# Editing a nanobody against a BolA family regulator

## The starting design and how it sits

The starting design is a 119-residue nanobody that sits against a helix and the neighboring loop and strand of its target, a BolA family transcriptional regulator from Pseudomonadota. All structures and binding outcomes here come from computed models of the complex, not from measurements.

Target sequence: MDDLTAIENRLRAAFAPESLLLTDDTAAHAGHQGEARGRGHYMLTIVSRRFHGRAMLARHRLVYEALGKMMGEEIHSLRIEALTPEEL

Starting nanobody: QLQLVESGGGLVQPGGSLRLSCEASGSISNIILMAWYRQAPGKQRELVAWIIGESSTIYADSVKGRFTISRDNAKNTVYLQMNSLRPEDTAIYYCAAFKLVGNEAVQHWGKGTPVTVSS

A model of the two together, with the target as the first chain:
């Protein structure tokens, strides 16, 4: 399955998010052609109650923990907006 | 600002052990994780191990069970204990830190410490 689906499945399992938007930002970031190696540039907006009480640093750590070695292999860069529903 | 200094590399025989150290100094706040990467001649840099926060660790499959990443919070130092070394582990080993700036993880890299595993 493609990288977006794998990343989304992992995040849904870890956070049970109320909202999840993951976009492949690789084309907008650089003019790569035929990039199929699974190292991409992604933007993540994730809304979950599991971020309650956690500062932004802790939220980033939780996302990195959930993605595991995908962050070092399939994902070249990831911009993260991690919010609670009340922060919308 | 954030500086990373590796040490502990060298020449070792197959089956031997080494312990690498990475001392972080300067602007050390907001570090998401610290990591070891390596680059063998003619190959791309690859992840070896991460330590996220204080104790959450992740390893590349090729080193799992042989290498251990750890940290000493009092010294802002991260270690890589490398056991059962093989010639395939020969590489320059880089310390990295991912630091949160705004909403973005900014990568900082040390200059590397060479490790050679050879008879």
């Amino acid at each position: 399955m493609d990288d977006l689906t794998a990343i989304e499945n992992r995040l849904r399992a870890a956070f049970a998010p109320e909202s999840l938007l993951l976009t492949d930002d690789t084309a907008a970031h650089a003019g790569h052609q035929g990039e199929a190696r699974g190292r991409g540039h992604y933007m993540l907006t994730i809304v979950s109650r599991r971020f309650h009480g956690r500062a932004m640093l802790a939220r980033h750590r939780l996302v990195y923990e959930a993605l595991g070695k995908m962050m070092g292999e399939e994902i070249h860069s990831l911009r993260i907006e991690a919010l609670t529903p009340e922060e919308l | 600002q954030l500086q990373l200094v590796e040490s502990g590399g060298g020449l070792v025989q197959p089956g031997g052990s080494l312990r690498l150290s990475c001392e972080a100094s300067g602007s050390i706040s907001n570090i998401i994780l610290m990591a070891w990467y390596r680059q063998a001649p003619g190959k791309q840099r690859e992840l070896v191990a991460w330590i996220i926060g204080e104790s959450s660790t992740i390893y590349a499959d090729s080193v799992k069970g042989r290498f251990t990443i750890s940290r000493d919070n009092a010294k802002n130092t991260v270690y890589l204990q490398m056991n059962s070394l093989r010639p395939e582990d020969t590489a320059i080993y880089y310390c990295a830190a991912f630091k949160l700036v705004g909403n973005e993880a900014v990568q900082h890299w040390g200059k590397g410490t060479p490790v050679t595993v050879s008879s």

Numbering is sequential along each chain and follows no antibody scheme. The nanobody's Ile32 and Leu33 in CDR1, Trp50 and Ile52 in CDR2, and Phe98 in CDR3 gather around Tyr64 on the target helix. Its Ile58 rests on the target loop at Gly68 and Lys69, while its Glu104 forms a salt bridge with Arg79 on the target strand.

Each design below is made from the current lead, meaning the best design so far, and compared with it.

## N30G

What happens when Asn30 in CDR1 becomes glycine?

Result: Predicted affinity is essentially unchanged, and the edit is not kept. Asparagine and glycine both only graze target Leu57, so this side chain seems to contribute little.

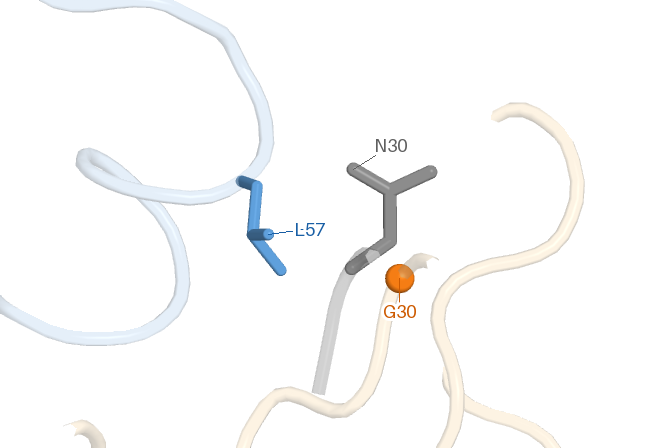
N30G beside target Leu57, with the old side chain in gray, the new residue in orange and the target in blue. Only one of the repeated predictions is pictured each time, with dashes for its possible hydrogen bonds; some don't hold up in repeat predictions, and the text doesn't count them.

## I52L+G53D

How does CDR2 fare with leucine for Ile52 and aspartate for Gly53?

Result: This design is a far better predicted binder and becomes the current lead. Gly53 hardly reached target Arg61, but Asp53 forms a salt bridge with it, despite the nearby negative charge of target Glu65. Leu52 stays against Arg61 and Glu65 and lets go of Tyr64.

The nanobody also shifts. CDR1 gives up contacts with target Leu57, His60 and Arg61, while Trp50 gains a hydrogen bond to the backbone of target Gly68 and framework Tyr37 meets target Gly72. The new seating may matter as much as the charge pair, and neither edit can be credited alone.

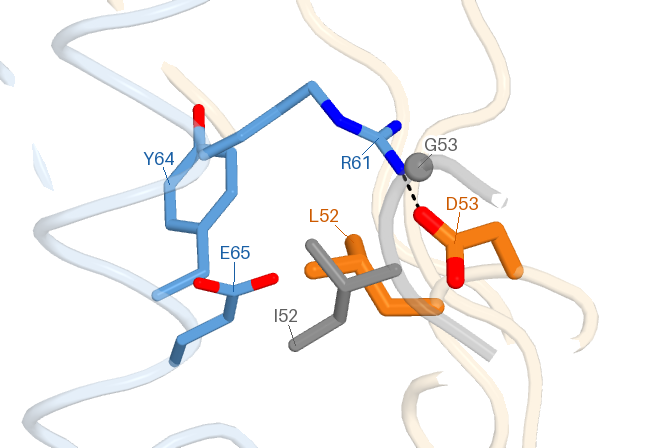
I52L+G53D with target Arg61, Tyr64 and Glu65.

## I58L

What if Ile58 in CDR2 becomes its isomer, leucine?

Result: Predicted affinity falls sharply. Leu58 still lies on target Gly68 and Lys69, but Trp50 loses a hydrogen bond to the backbone of target Met71. Moving the side chain's branch point may disturb the fit along this loop.

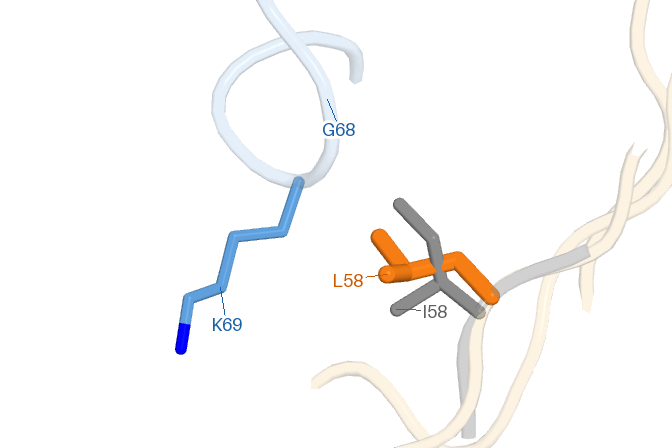
I58L with target Gly68 and Lys69.

## F98W

How does tryptophan compare with Phe98 in CDR3?

Result: The calculation strongly disfavors it. In the current lead, Phe98 nestles against target Met71, Gly72 and His76. The larger ring may not fit there, though the variant's placement is too uncertain to tell.

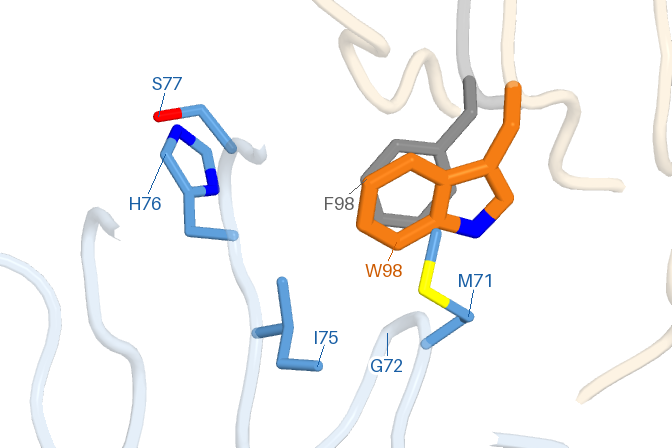
F98W with target Met71, Gly72, Ile75, His76 and Ser77.

## I58Q+A105N

What do polar amides do in place of Ile58 in CDR2 and Ala105 in CDR3?

Result: The design is predicted to bind worse. Gln58 still touches target Gly68 and Lys69. Ala105 had rested on target Tyr64 and shared a backbone hydrogen bond with target Leu78; Asn105 bonds to Tyr64 but loses that link to the strand. The nanobody shifts and CDR1 regains its starting contacts. Either edit could be responsible.

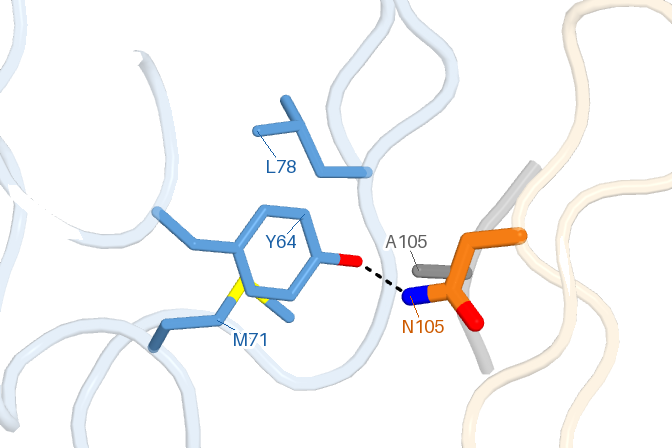
A105N with target Tyr64, Met71 and Leu78.

## I32F+L52E

What follows from phenylalanine at CDR1 position 32 and glutamate at CDR2 position 52?

Result: This is a much poorer predicted binder, with no reliable placement. Ile32 had leaned on target Tyr64, and Leu52 on target Arg61 and Glu65. Crowding by the ring and repulsion from Glu65 are both plausible causes.

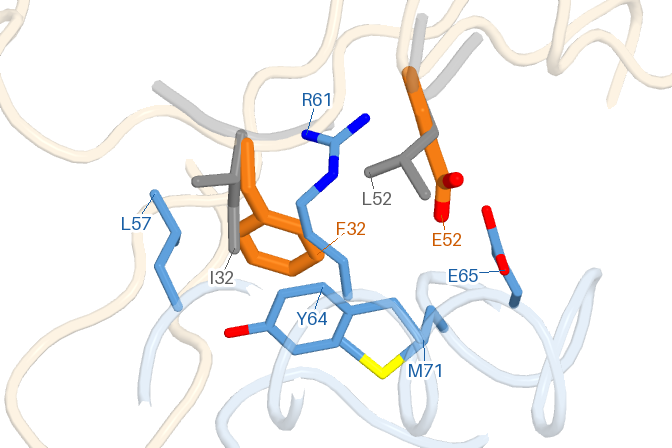
I32F+L52E laid onto the earlier design's pose, with target Leu57, Arg61, Tyr64, Glu65 and Met71.

## L33M+N103D

What about methionine for Leu33 in CDR1, with aspartate for Asn103 in CDR3?

Result: Predicted affinity drops steeply, and the model cannot place the nanobody with confidence. Leu33 only brushed target Met71, whereas Asn103 hydrogen-bonded to target Arg79 and the Ile80 backbone. Aspartate might attract arginine, but it lacks asparagine's side-chain hydrogen-bond donor. That could explain the loss, although methionine may contribute.

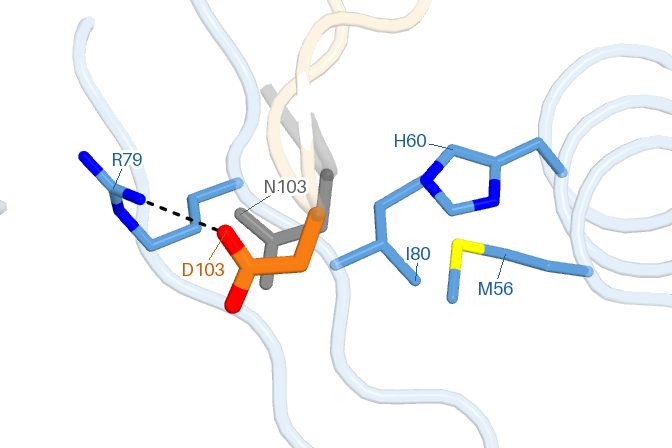
N103D with target Met56, His60, Arg79 and Ile80.

## E104Y

How does the complex respond when Glu104 in CDR3 becomes tyrosine?

Result: The edit is predicted to destabilize the complex greatly. Glu104 made a salt bridge with target Arg79 and a hydrogen bond with target His29. Tyrosine's contacts are uncertain, but a neutral ring cannot replace that charge pair, which is a likely cost.

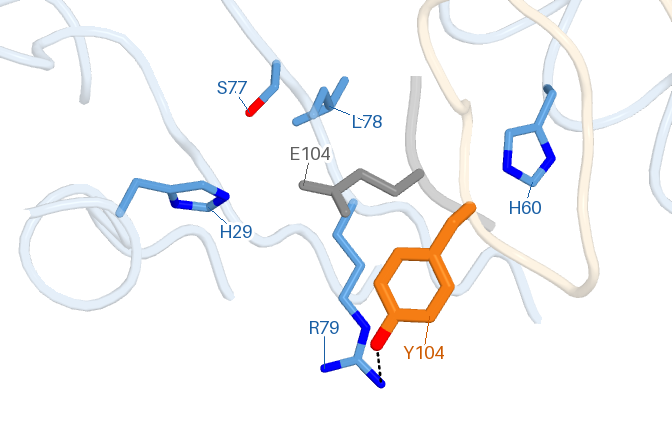
E104Y with target His29, His60, Ser77, Leu78 and Arg79.

## I32V

What does trimming Ile32 in CDR1 to valine do?

Result: Predicted affinity rises, and this design becomes the current lead, carrying I52L+G53D forward too. Valine keeps the hydrophobic contact with target Tyr64 using one carbon less. Elsewhere, Asn103 stops packing against target Ile80 but keeps its hydrogen bonds. These contacts do not explain the gain.

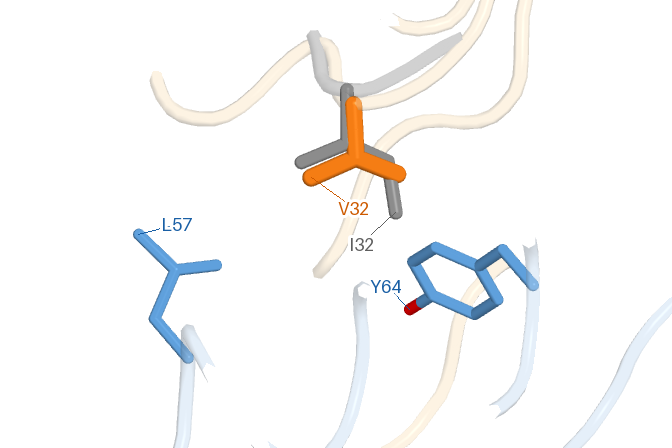
I32V with target Leu57 and Tyr64.

## W50P+D53P

What happens with prolines at both Trp50 and Asp53 in CDR2?

Result: The pair is heavily disfavored by the calculation, leaving no trustworthy pose. In the current lead, Trp50 hydrogen-bonds to the target backbone at Gly68 and Met71, while Asp53 now only skims target Arg61. Proline cannot donate such bonds, and its rigidity may also distort CDR2.

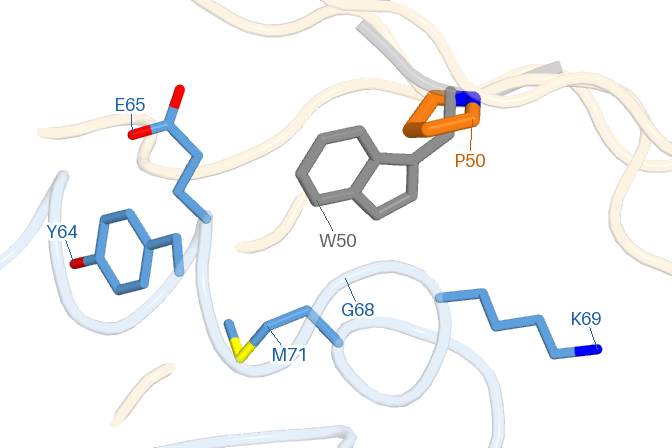
W50P laid onto the earlier design's pose, with target Tyr64, Glu65, Gly68, Lys69 and Met71.

## L52I+N103G

What if CDR2 position 52 returns to isoleucine while Asn103 in CDR3 becomes glycine?

Result: The design is predicted to bind far worse. Leu52, which by now lies on target Tyr64 and Glu65, gives way to an isoleucine on Arg61 and Glu65. Gly103 loses the bonds to target Arg79 and Ile80, and its backbone turns to target His60. The nanobody slides toward its starting contacts, perhaps because CDR3 has lost an anchor, though the edits are not separated.

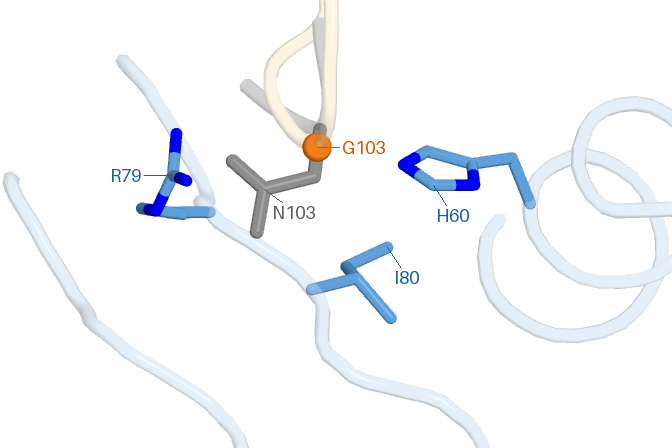
N103G with target His60, Arg79 and Ile80.

## A105V

How does valine compare with Ala105 in CDR3?

Result: It makes a far poorer predicted binder. Val105 still touches target Tyr64, but the backbone bond to target Leu78 disappears. The pose shifts, and Trp50 loses its bonds to the target loop. Alanine's small size probably lets the two backbones come close enough to pair.

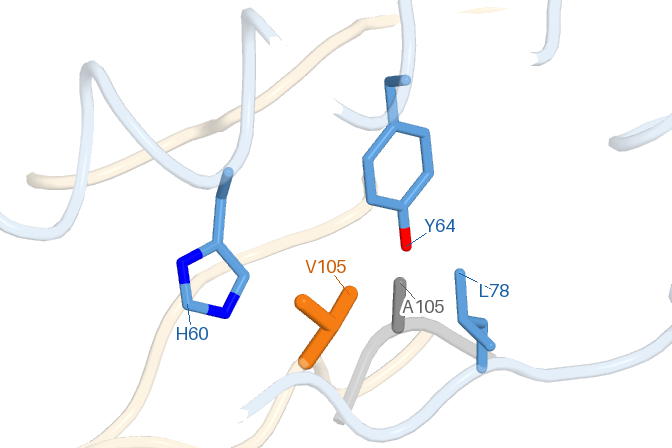
A105V with target His60, Tyr64 and Leu78.

## S56H

What does histidine do in place of Ser56 in CDR2?

Result: Predicted affinity holds about level, so the current lead keeps serine. His56 preserves the hydrogen bond to target Glu65 and adds packing against it, while Trp50 picks up target Lys69. Extra contact does not necessarily improve a design.

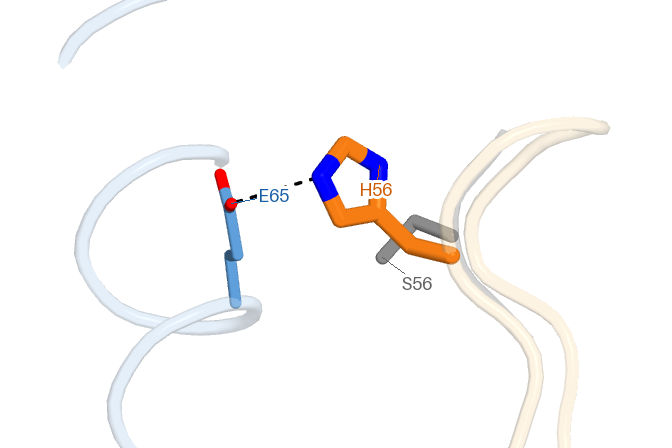
S56H with target Glu65.

## S56R+F98M

What comes of arginine at CDR2 position 56 together with methionine at CDR3 position 98?

Result: Predicted affinity falls a long way. Arg56 turns serine's hydrogen bond with target Glu65 into a salt bridge. Met98 leaves phenylalanine's site at target Met71, Gly72 and His76 for Tyr64. As the nanobody moves, Trp50 and Asn103 lose bonds to the target backbone, which may outweigh the new charge pair.

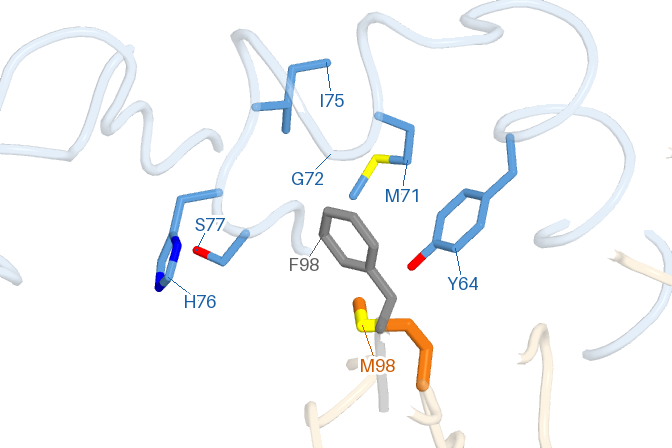
F98M with target Tyr64, Met71, Gly72, Ile75, His76 and Ser77.

## I58V

What if Ile58 in CDR2 is shortened to valine?

Result: This design is predicted to bind much worse. Val58 still meets target Gly68 and Lys69, yet the pose changes: Trp50 loses its bond to Gly68, and Phe98 leaves target Gly72 and His76. Isoleucine's exact shape appears to help seat the nanobody on this loop.

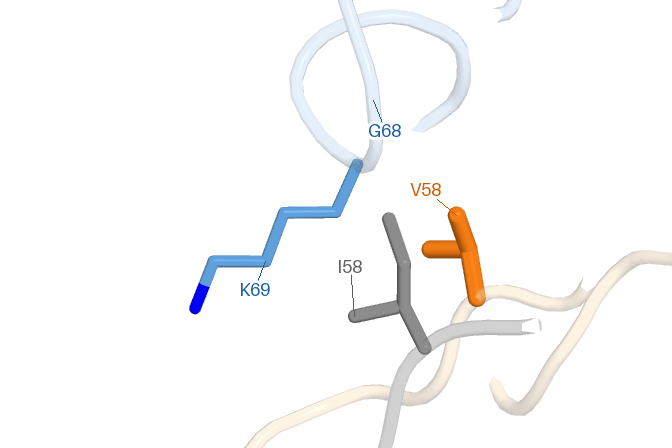
I58V with target Gly68 and Lys69.

## L52D

How does aspartate fare in place of Leu52 in CDR2?

Result: It is predicted to destabilize the complex severely. Asp52 forms a salt bridge with target Arg61 but gives up leucine's packing on Tyr64 and Glu65. Trp50 also loses its bond to target Met71, and Ile58 parts from target Lys69. The charge pair apparently cannot repay those losses.

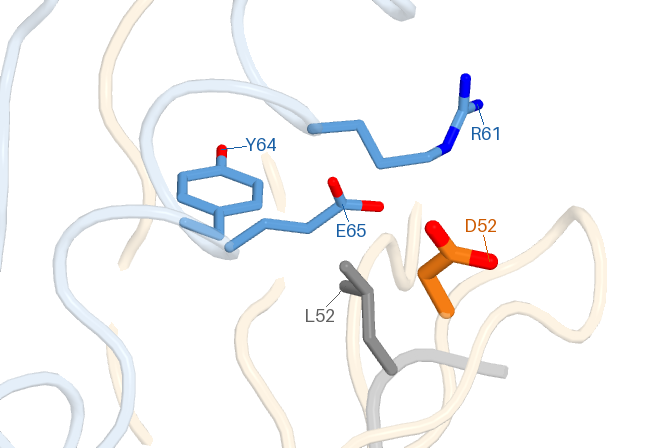
L52D with target Arg61, Tyr64 and Glu65.

## W50Y+A105L

What about tyrosine for Trp50 in CDR2, with leucine for Ala105 in CDR3?

Result: The calculation strongly disfavors the pair and finds no dependable placement. Tyrosine may not reproduce tryptophan's bonds to target Gly68 and Met71. Leucine may be too bulky for alanine's spot by target Tyr64 and Leu78, as valine seemed to be.

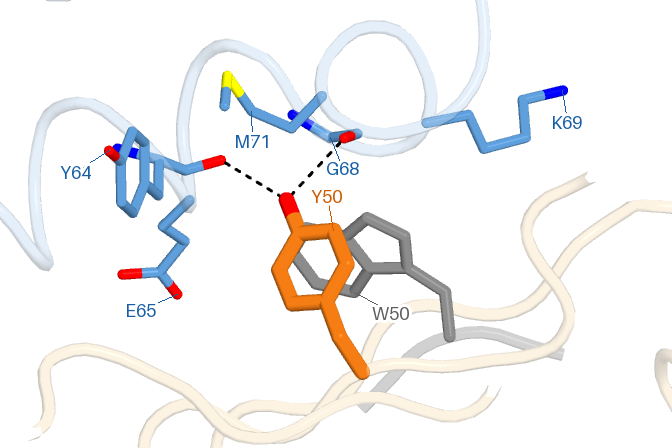
W50Y with target Tyr64, Glu65, Gly68, Lys69 and Met71.

## S56R

What does arginine at CDR2 position 56 do on its own?

Result: Predicted affinity falls sharply even without F98M. A salt bridge again replaces serine's hydrogen bond to target Glu65, but Trp50 loses its bond to target Met71, and Phe98 leaves target Gly72 and His76. Since histidine is tolerated, arginine's length or charge is a likelier cause than added bulk alone.

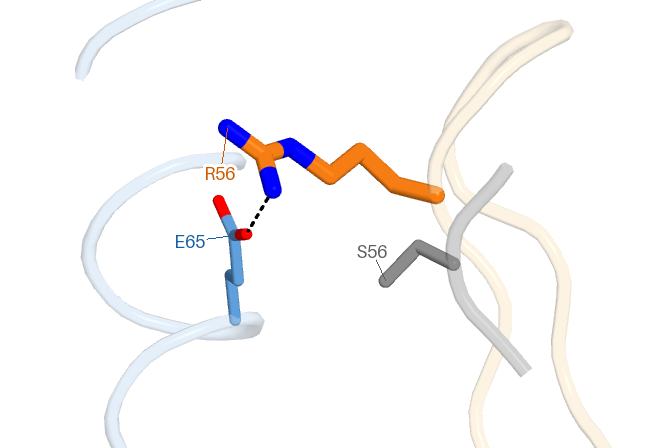
S56R with target Glu65.

## I58L+N103G

How do leucine at CDR2 position 58 and glycine at CDR3 position 103 behave together?

Result: They give a much poorer predicted binder whose position is uncertain. The edits reshape the side chain on target Gly68 and Lys69 and remove the amide by target Arg79 and Ile80. Because I58L was costly alone, glycine's share is unclear.

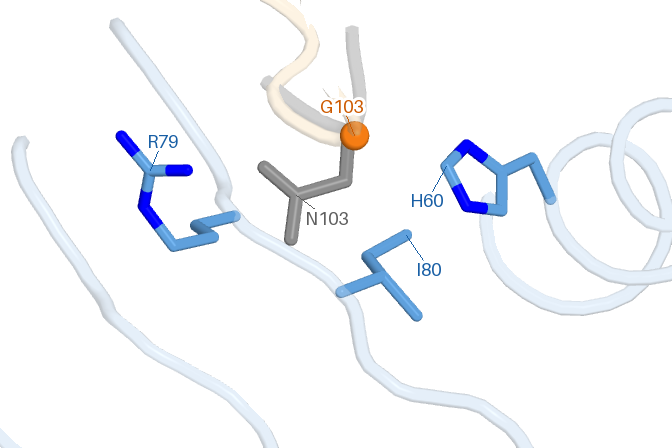
N103G with target His60, Arg79 and Ile80.

## The best design: I32V+I52L+G53D

The best design overall carries I32V+I52L+G53D. It is predicted to bind far better than the starting nanobody, and its interface is modelled with confidence.

Final sequence: QLQLVESGGGLVQPGGSLRLSCEASGSISNIVLMAWYRQAPGKQRELVAWILDESSTIYADSVKGRFTISRDNAKNTVYLQMNSLRPEDTAIYYCAAFKLVGNEAVQHWGKGTPVTVSS

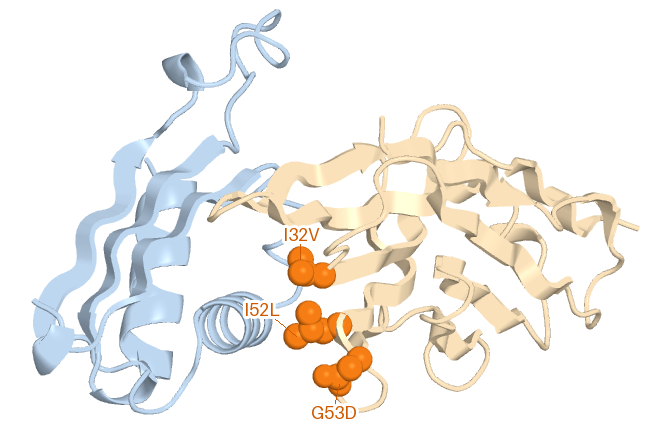
The whole final complex, with the target in pale blue, the nanobody in pale orange and side chains that differ from the start as orange spheres.

## What this target wants from a binder

The predictions favor a CDR3 that runs along the target strand, backbone to backbone. The nanobody's Asn103, Ala105 and Gln107 pair with target Ile80, Leu78 and His76, respectively. This stretch appears to need a small side chain at 105 and a negative charge at 104, facing target Arg79. An amide at 103 also looks useful, though that position was only edited alongside others.

On the target loop from Gly68 to His76, the predictions favor specific shapes: tryptophan at nanobody position 50 to hydrogen-bond to the backbone, isoleucine at 58 and phenylalanine at 98. Against the helix, they favor modest hydrophobic side chains, Val32 and Leu52, near target Tyr64. Leu52 arrived together with Asp53, whose salt bridge does not persist in the final model. Serine or histidine at 56 supplies a hydrogen bond to target Glu65.

The calculations argue against added bulk at 98 or 105, an acid at 52, arginine at 56, and even close relatives of isoleucine at 58. Several disfavored designs return CDR1 to target Leu57, His60 and Arg61 while loosening their hold on the loop. A new contact, even a salt bridge, is therefore best judged by whether the rest of the modelled interface stays in place.